Side-chain preferences of an antibody Fv against a Methylobacterium DUF1488 protein

The target was a DUF1488 domain-containing protein from Methylobacterium, or possibly one domain of it. Its site centred on an N-terminal loop, flanked by other loops, a strand and a helical patch.

Target sequence: MPLERYTHGSPHYDAGTEGAIRFPMTDGQRVIACEITAEVLRDTFGEDGSDPLDEFLRHRAAIEAAASRAFDVGSFPNDLMELTTADFRGARPS

Starting Fv: VH: QVQLLESGAELARPGASVKLSCKASGYTFTTHYMQWVRQRPGQGLEWIGAIDPSDGLTRYSQKFKGKATLTADTSSSTASMQLSSLASEDSAVYYCARDERPIDYWGQGTSVTVSS VL: DIQMTQSPSSLSASLGGKVTITCKANQDIKDYLAWYQHKPGKGPRLLIYYASKLQSGISSRFSGSGSGRDYSFSISNLEPEDAATYYCLQTNGEPLTFGGGTKLEIK

Computed backbone of the complex, before any changes:
């Protein structure tokens, strides 16, 4: 089941992890709390000095696709996914 | 002040379609998801689906796939729901609601009556 | 689907009193639960979100508590305008699901 956007709870800074953007996604059964840090955004997309939330929104489609691919091959028993730069291997940045 | 103004009551025949509108004001329309909920006579509230106005992405309750179609027009700050192939069980009050984590503001509701 | 069992379905209470309404989920909803007041002819009004947080502009006579699968909502010092139907809503999974509602009458 691919992950798709969960249309409750828009992307936002995570209160517990500074510099991380939390964005919920769903496979229709579960809601997965996906996270991407400012460091991973910078290392993947190269937009130094950008506000991390703005950078997330500019690359949202690619980030959501990477989360969906990571979900297909991984296991997330706590409904939490932390994206890394490896999760973007084989994708082209927009 | 956030307001969601829904379109007026609809009277329709079985098999027809109607399009309900929800005009948003008092906030930036594209920054919040819009939820749709219905209440049939004497029943509780049911979630229909949601739309992200920024790119038109939609999610539907399985029950309403094929029945409801959600759209958003950013130039008019208006979310719409089309209900197709109307039947008597589609008679209900339909609400739009803004999602600010939580769902915080609701329209006044649009009554849809399907009768012969 | 996450099912929400709300009880009681109706109740009647006196001015100045206190009532408590419960919602029970069939699985952990991680405090993603809100409470709404609904009066005829109007849209629902948000009272409580994230199980226990009071919405801005809402009287502190309204309160919420609970965790996991078991949630409660209370109204203290009842006023005539509290007569309404109350619903819980879970937002931890699709479909978003409401409790069956509680109709409150004030005597």
């Amino acid at each position: 089941m691919p992950l798709e956007r969960y249309t409750h709870g828009s992307p936002h800074y995570d209160a517990g992890t500074e510099g991380a953007i939390r964005f919920p996604m769903t496979d229709g059964q579960r809601v997965i709390a996906c996270e991407i840090t400012a460091e991973v955004l910078r290392d993947t997309f190269g937009e130094d000095g950008s506000d991390p939330l703005d950078e997330f929104l500019r690359h949202r489609a690619a980030i959501e696709a990477a989360a969906s691919r990571a979900f297909d091959v991984g296991s997330f028993p706590n409904d939490l996914m932390e994206l890394t730069t490896a999760d973007f291997r084989g994708a082209r940045p927009s | 002040q956030v307001q969601l103004l829904e379109s007026g009551a609809e009277l329709a025949r079985p098999g027809a379609s109607v399009k309900l509108s929800c005009k948003a004001s008092g906030y930036t329309f594209t920054t919040h998801y819009m939820q749709w909920v219905r209440q049939r006579p004497g029943q509780g509230l049911e979630w229909i689906g949601a739309i992200d106005p920024s790119d038109g992405l939609t999610r539907y309750s399985q029950k309403f796939k094929g029945k409801a179609t959600l759209t958003a027009d950013t130039s008019s700050s208006t979310a719409s729901m089309q209900l197709s192939s109307l039947a008597s069980e589609d008679s209900a009050v339909y609400y739009c609601a803004r999602d600010e984590r939580p769902i915080d503001y609701w329209g006044q509701g649009t009554s849809v009556t399907v009768s012969s | 689907d996450i099912q929400m069992t709300q009880s009681p379905s109706s109740l009647s209470a006196s001015l100045g009193g206190k009532v408590t309404i419960t919602c029970k989920a069939n699985q952990d909803i991680k405090d993603y639960l809100a409470w709404y007041q609904h009066k005829p002819g109007k849209g629902p009004r948000l009272l409580i979100y994230y199980a226990s947080k009071l919405q801005s502009g809402i009287s502190s006579r309204f309160s919420g508590s609970g965790s996991g699968r078991d949630y409660s909502f209370s109204i203290s010092n009842l006023e005539p305008e509290d007569a309404a139907t109350y619903y819980c809503l879970q937002t931890n999974g699709e479909p978003l699901t409401f409790g069956g509602g509680t109709k409150l009458e004030i005597k």

Numbering is sequential along each chain. Binder residues carry the prefix VH or VL, and all others belong to the target. Every structure and every change in binding was computed, and none was measured.

The central loop ran from R5 to H12, with G28 to V31, D79 and the helical residues L53, L57, R58 and R60 around it. Each trial edited the best design so far, called the parent, and was compared with it.

1. The first trial combined VH A50S, VH D52S, VH R59K and VL T91I. VH A50 had grazed T7, VH D52 had formed salt bridges with R5 and R60, VH R59 had paired with E4, and VL T91 had hydrogen-bonded to Y6 and H8. The set was expected to reduce affinity and was dropped. VH S50 gained a hydrogen bond to T7, and VH S52 and VH K59 bonded to R5, but these probably did not repay the lost salt bridges.

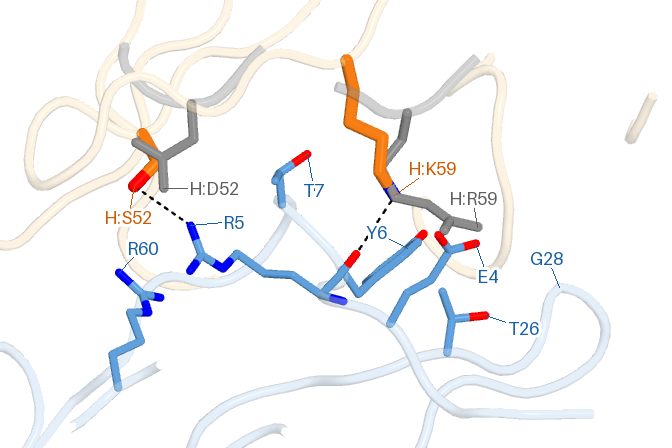
VH R59K and VH D52S near E4, R5 and R60, with old side chains gray, new ones orange and target residues blue. Only one of the repeated predictions is pictured each time, with dashes for its possible hydrogen bonds; the text follows the consensus of the predictions, so the two can differ.

2. VH Y33L, VH D52K, VH D99F and VH P102V came next. VH Y33 had lain along the central loop, VH D52 had paired with R5 and R60, and VH D99 and, faintly, VH P102 had met H8. The combination was predicted to be severely damaging. No reliable pose emerged, although losing the tyrosine ring and placing lysine beside arginines were plausible causes.

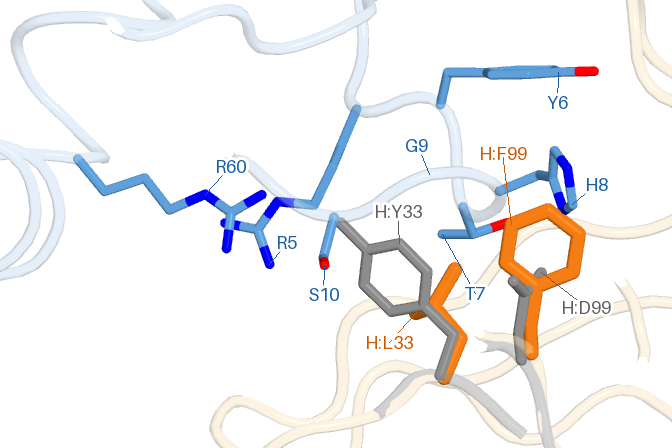
VH Y33L and VH D99F, overlaid on the parent's pose, beside R5 to S10 and R60.

3. This trial made VH H32K, VH R101L, VL G93L and VL L96V. VH H32 had lacked a steady partner, VH R101 had rested on G9 and hydrogen-bonded to H12, the VL G93 backbone had bonded to Y6, and VL L96 had brushed Y6. These edits were expected to help, and the variant became the parent. VH L101 still covered G9 and H12, while H8 exchanged earlier contacts for packing against VL V96 and VH W47 and a hydrogen bond with VH Q35. A better-seated H8 may have contributed, though no edit was isolated.

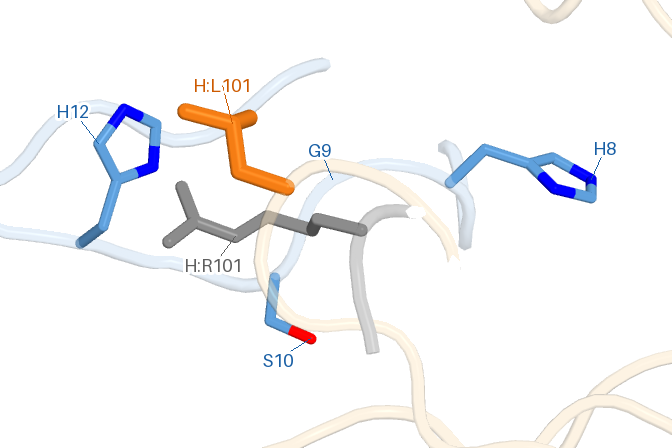
VH R101L beside H8, G9, S10 and H12.

4. VH Y33N, VH A50F, VH R59Q and VL E94D were applied together. VH Y33 had spanned the loop and bonded to R60, VH A50 had bordered T7, VH R59 had paired with E4, and VL E94 had contacted Y6 and H8. A large loss of affinity was expected, and the complex could not be modelled with confidence. Removing one ring from the loop while crowding T7 with another may have spoiled the fit.

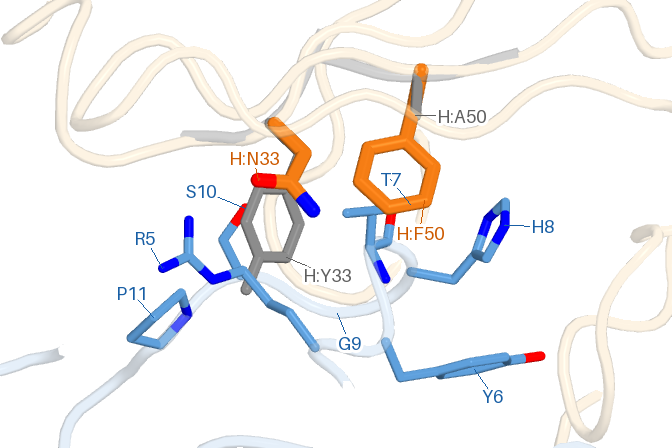
VH Y33N and VH A50F, overlaid on the parent's pose, beside R5 to P11.

5. The single edit VH S54Y replaced a serine in marginal contact with R5 and R60. It was predicted to be advantageous and was carried forward. The tyrosine packed against target L57, suggesting that the larger side chain reached a hydrophobic patch beyond the range of serine.

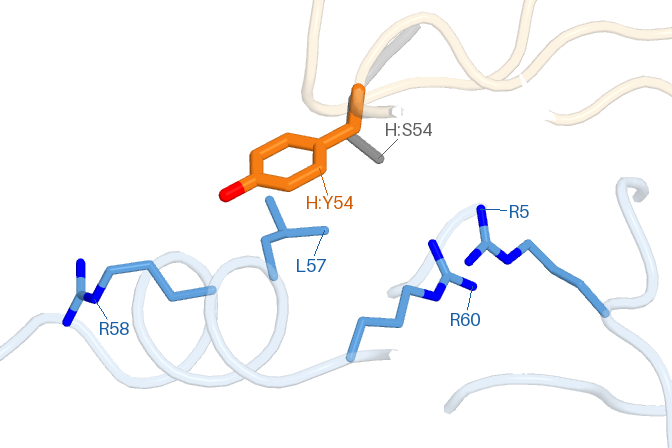
VH S54Y near target R5, L57, R58 and R60.

6. VH D52E lengthened the aspartate paired with R5 and R60, and VH L57W enlarged a leucine resting on R5. The pair was expected to hurt and was not kept. The tryptophan covered R5 and T7, but the glutamate paired only with R60, and VL E94 lost contact with H8. Retaining the charge was apparently not enough, although the tryptophan could also have disturbed the loop.

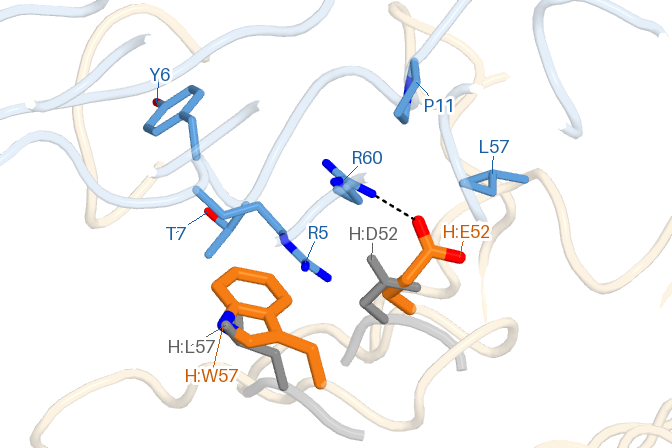
VH D52E and VH L57W near R5, T7 and R60.

7. VL N92R altered an asparagine that only skimmed Y6 and V31. This edit was expected to reduce affinity sharply, even though the arginine formed a salt bridge with D79. The contacts did not explain the result; crowding of positive charge near VL K30, a partner of D79, was one possibility.

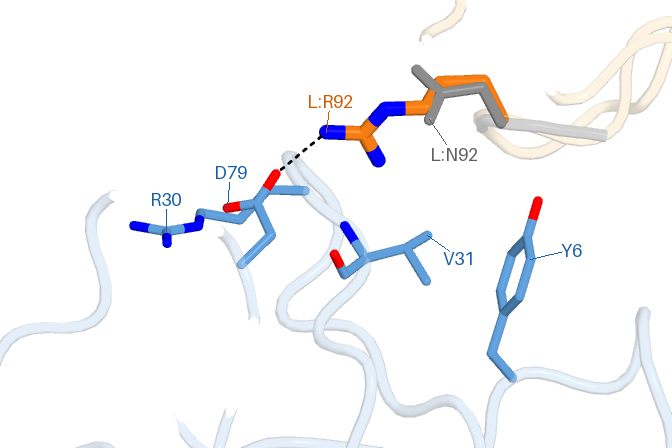
VL N92R among Y6, R30, V31 and D79.

8. VH Y54S removed the ring lying on target L57, while VL N92Q extended the asparagine near Y6 and V31. Together they were predicted to be damaging, so the parent stood. The glutamine remained as peripheral as the asparagine, and the serine merely brushed R5 and R60. Lost helix packing was the likelier cause, in agreement with trial 5.

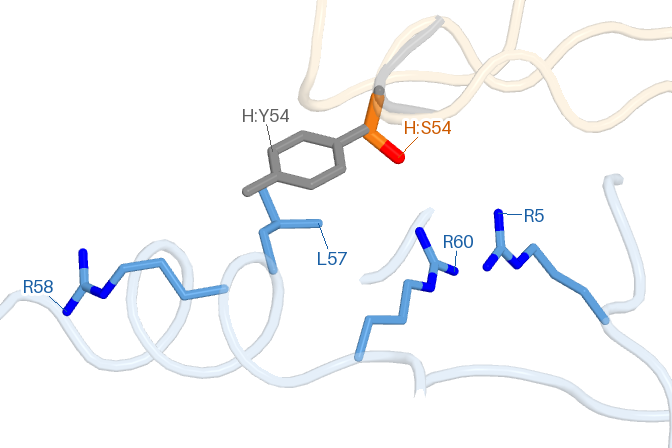
VH Y54S near target R5, L57, R58 and R60.

9. VH Y54L and VL V96F changed residues that packed against target L57 and H8, respectively. The variant was expected to hurt binding badly and yielded no dependable pose. Phenylalanine may have been too bulky beside H8, but its effect could not be separated from loss of the tyrosine.

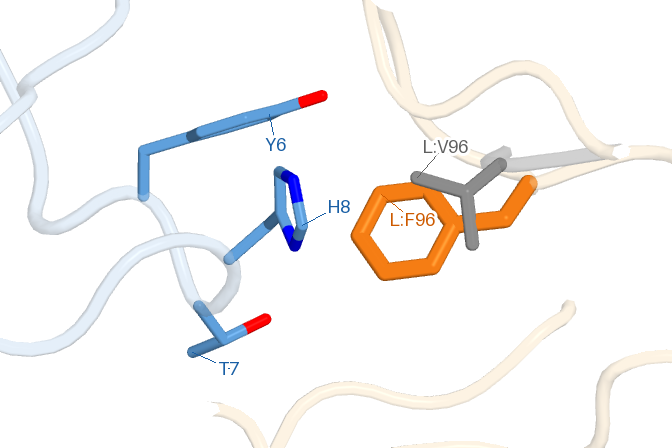
VL V96F beside Y6, T7 and H8.

10. VH R59H was paired with VL N92M. The arginine had formed a salt bridge with E4 and contacted R5 and T7, whereas the asparagine had scarcely reached Y6 and V31. The edits were expected to enhance affinity and defined a new parent. VH H59 touched the target only lightly, but the VL M92 backbone bonded to Y6, VL Y32 met V31, and VL E94 traded a backbone bond to Y6 for a hydrogen bond to T7. Better seating of VL perhaps outweighed the lost salt bridge.

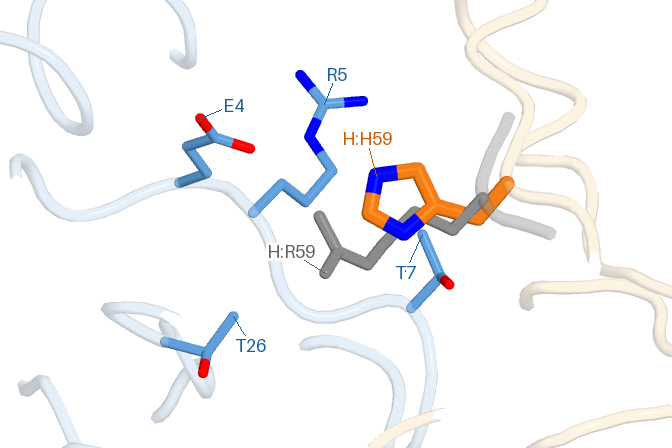
VH R59H near E4, R5, T7 and T26.

11. The next edits were VH Y33F, VH D55E, VL T91I and VL V96T. VH Y33 had covered the loop and bonded to R60, VH D55 had paired with R5, the VL T91 backbone had held Y6, and VL V96 had abutted H8. Severe damage was predicted, with no trustworthy pose. Loss of the tyrosine hydroxyl or added polarity beside H8 might have contributed.

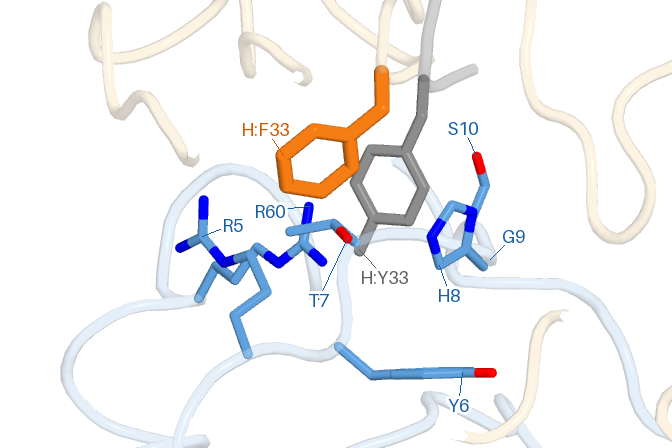
VH Y33F beside R5 to S10 and R60.

12. VH Y54L, VH D55E, VL T91S and VL M92Q were combined. The VH residues had engaged target L57 and R5, respectively, and both VL residues had bonded to Y6 through their backbones. Affinity was expected to fall steeply. With the binding geometry uncertain, the cause stayed unresolved, though each VH edit had appeared in an earlier unfavorable set.

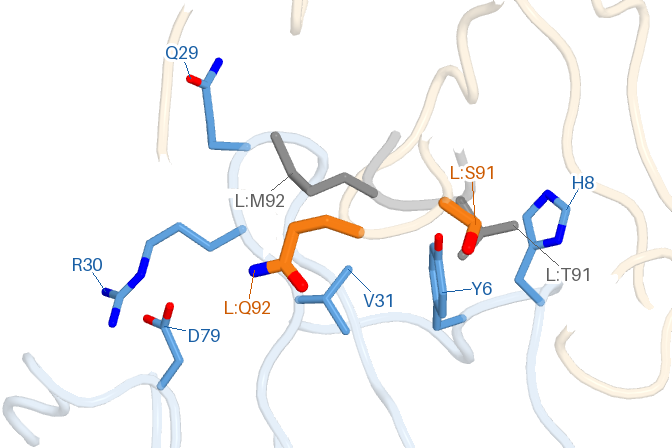
VL M92Q and VL T91S near Y6, H8, V31 and D79.

13. This trial introduced VH K32R, VH D55L, VL T91V and VL E94D. VH K32 had grazed S10, VH D55 had paired with R5, VL T91 had bonded to Y6, and VL E94 had engaged Y6 to H8. The set was predicted to be highly damaging and could not be placed reliably on the target. Removing an acid beside R5 and shortening the one that reached T7 and H8 were possible reasons.

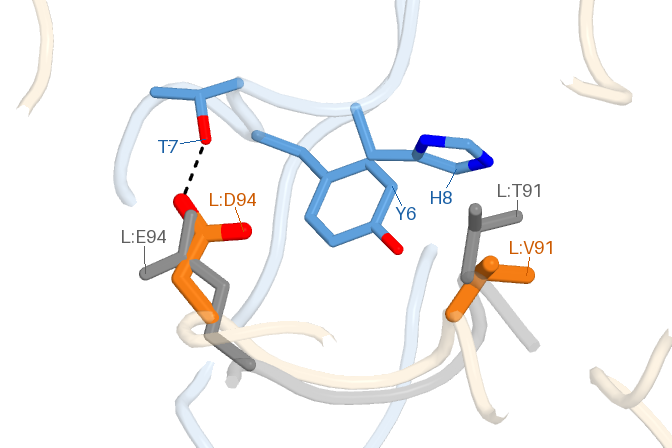
VL E94D and VL T91V beside Y6, T7 and H8.

14. VH T31S accompanied VL Y32E, VL M92K and VL L93G. VH T31 had leaned on target L53 and L57, VL Y32 on V31 and VL L93 on Q29, while VL M92 had bonded to Y6. These edits were expected to hurt greatly. The packing weakened or vanished, which probably mattered more than a new salt bridge from VL K92 to D79. As in trial 7, a positive charge here accompanied a large predicted loss.

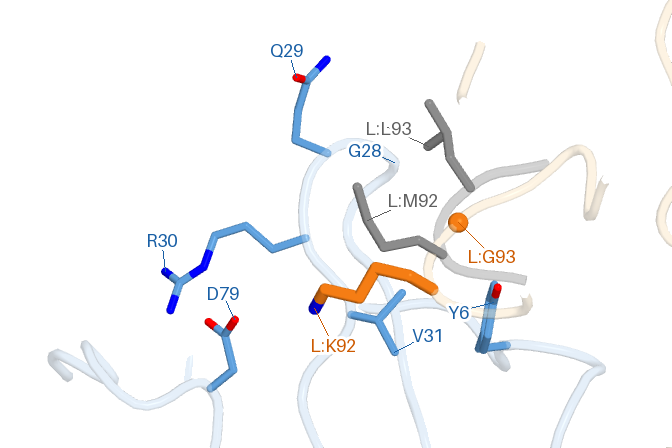
VL M92K and VL L93G near Y6, Q29, V31 and D79.

15. VH K32L, VH L101S, VL T91S and VL V96Y followed. VH K32 had bordered S10, VH L101 had covered G9 and H12, VL T91 had bonded to Y6, and VL V96 had packed against H8. The predicted effect was strongly damaging. Both serines and the tyrosine hydrogen-bonded to H8, yet VH Q35 lost its bond there, and packing on G9, P11, H12 and L53 diminished. The added polar contacts seemingly could not replace a close fit.

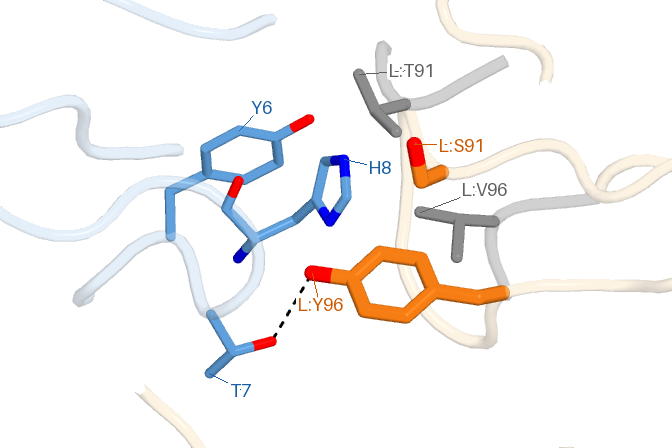
VL T91S and VL V96Y beside Y6, T7 and H8.

16. The edits were VH Y54W, VH H59F, VH L101I and VL Y32R. VH Y54 had rested on target L57, VH H59 had skimmed R5 and T7, VH L101 had covered G9 and H12, and VL Y32 had met V31. They were expected to reduce affinity substantially. The new VH side chains kept or increased their packing, but VL R32 found no stable partner and VH Y33 no longer lay against R5. Those losses may have been responsible.

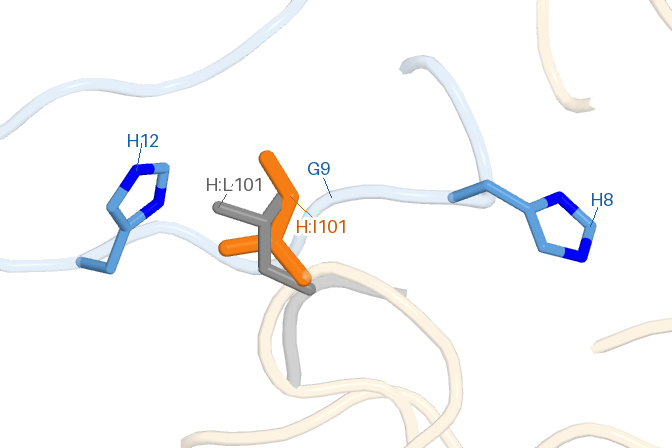
VH L101I beside H8, G9 and H12.

17. VH D99R reversed the charge of a residue that packed against H8 and hydrogen-bonded to the G9 backbone and, through its own backbone, to S10. This edit alone was predicted to be very damaging, and no convincing pose was found. A long, positive side chain probably could not fit where the short acid had met the loop.

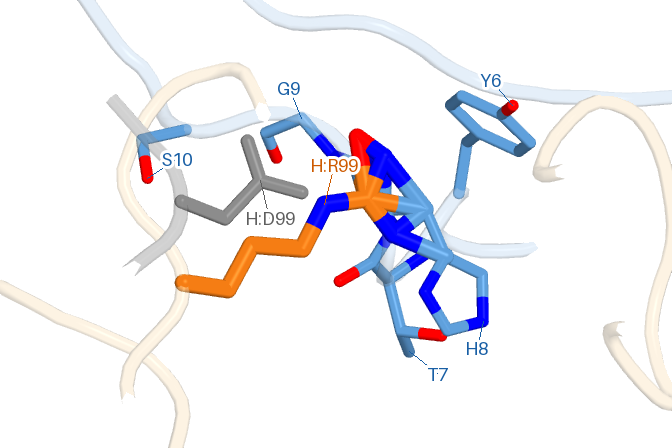
VH D99R beside Y6 to S10.

The best design was the product of trial 10, which was expected to bind far better than the starting Fv. It carried VH H32K, VH S54Y, VH R59H, VH R101L, VL N92M, VL G93L and VL L96V.

Final Fv: VH: QVQLLESGAELARPGASVKLSCKASGYTFTTKYMQWVRQRPGQGLEWIGAIDPYDGLTHYSQKFKGKATLTADTSSSTASMQLSSLASEDSAVYYCARDELPIDYWGQGTSVTVSS VL: DIQMTQSPSSLSASLGGKVTITCKANQDIKDYLAWYQHKPGKGPRLLIYYASKLQSGISSRFSGSGSGRDYSFSISNLEPEDAATYYCLQTMLEPVTFGGGTKLEIK

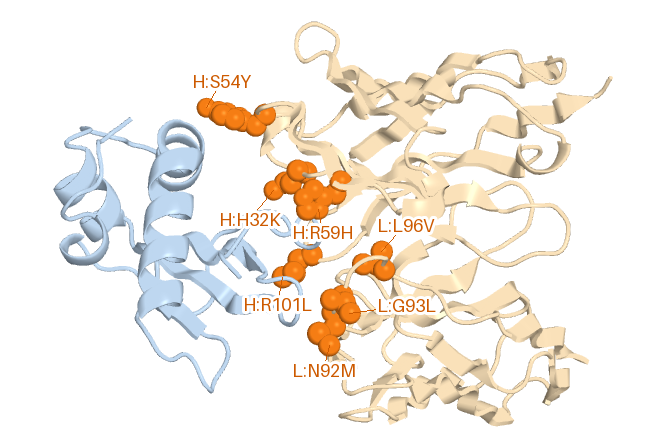
The final complex, with the target pale blue, the binder pale orange and side chains that differ from the start as orange spheres.

Overall, the predictions favored a binder fitted closely around the R5 to H12 loop. They favored tyrosine along the loop at VH Y33, short acids facing R5 at VH D52 and VH D55, with the former also reaching R60, and aspartate beside H8 and G9 at VH D99. H8 was best accommodated by polar VH Q35 and VL E94, aromatic VH W47 and compact VL V96, while the backbone from VL T91 to VL L93 held Y6. At the margins, uncharged packing was preferred: VH T31 and VH Y54 on the helical patch, VH L101 on G9 and H12, and VL Y32 on V31.

The predictions disfavored arginine in place of VH D99, positive charge at VL position 92, aromatic bulk at VL position 96, and trading packing for extra polar bonds. Only VH S54Y, VL N92R and VH D99R were tested alone, so the other preferences rested on combined edits and modelled contacts.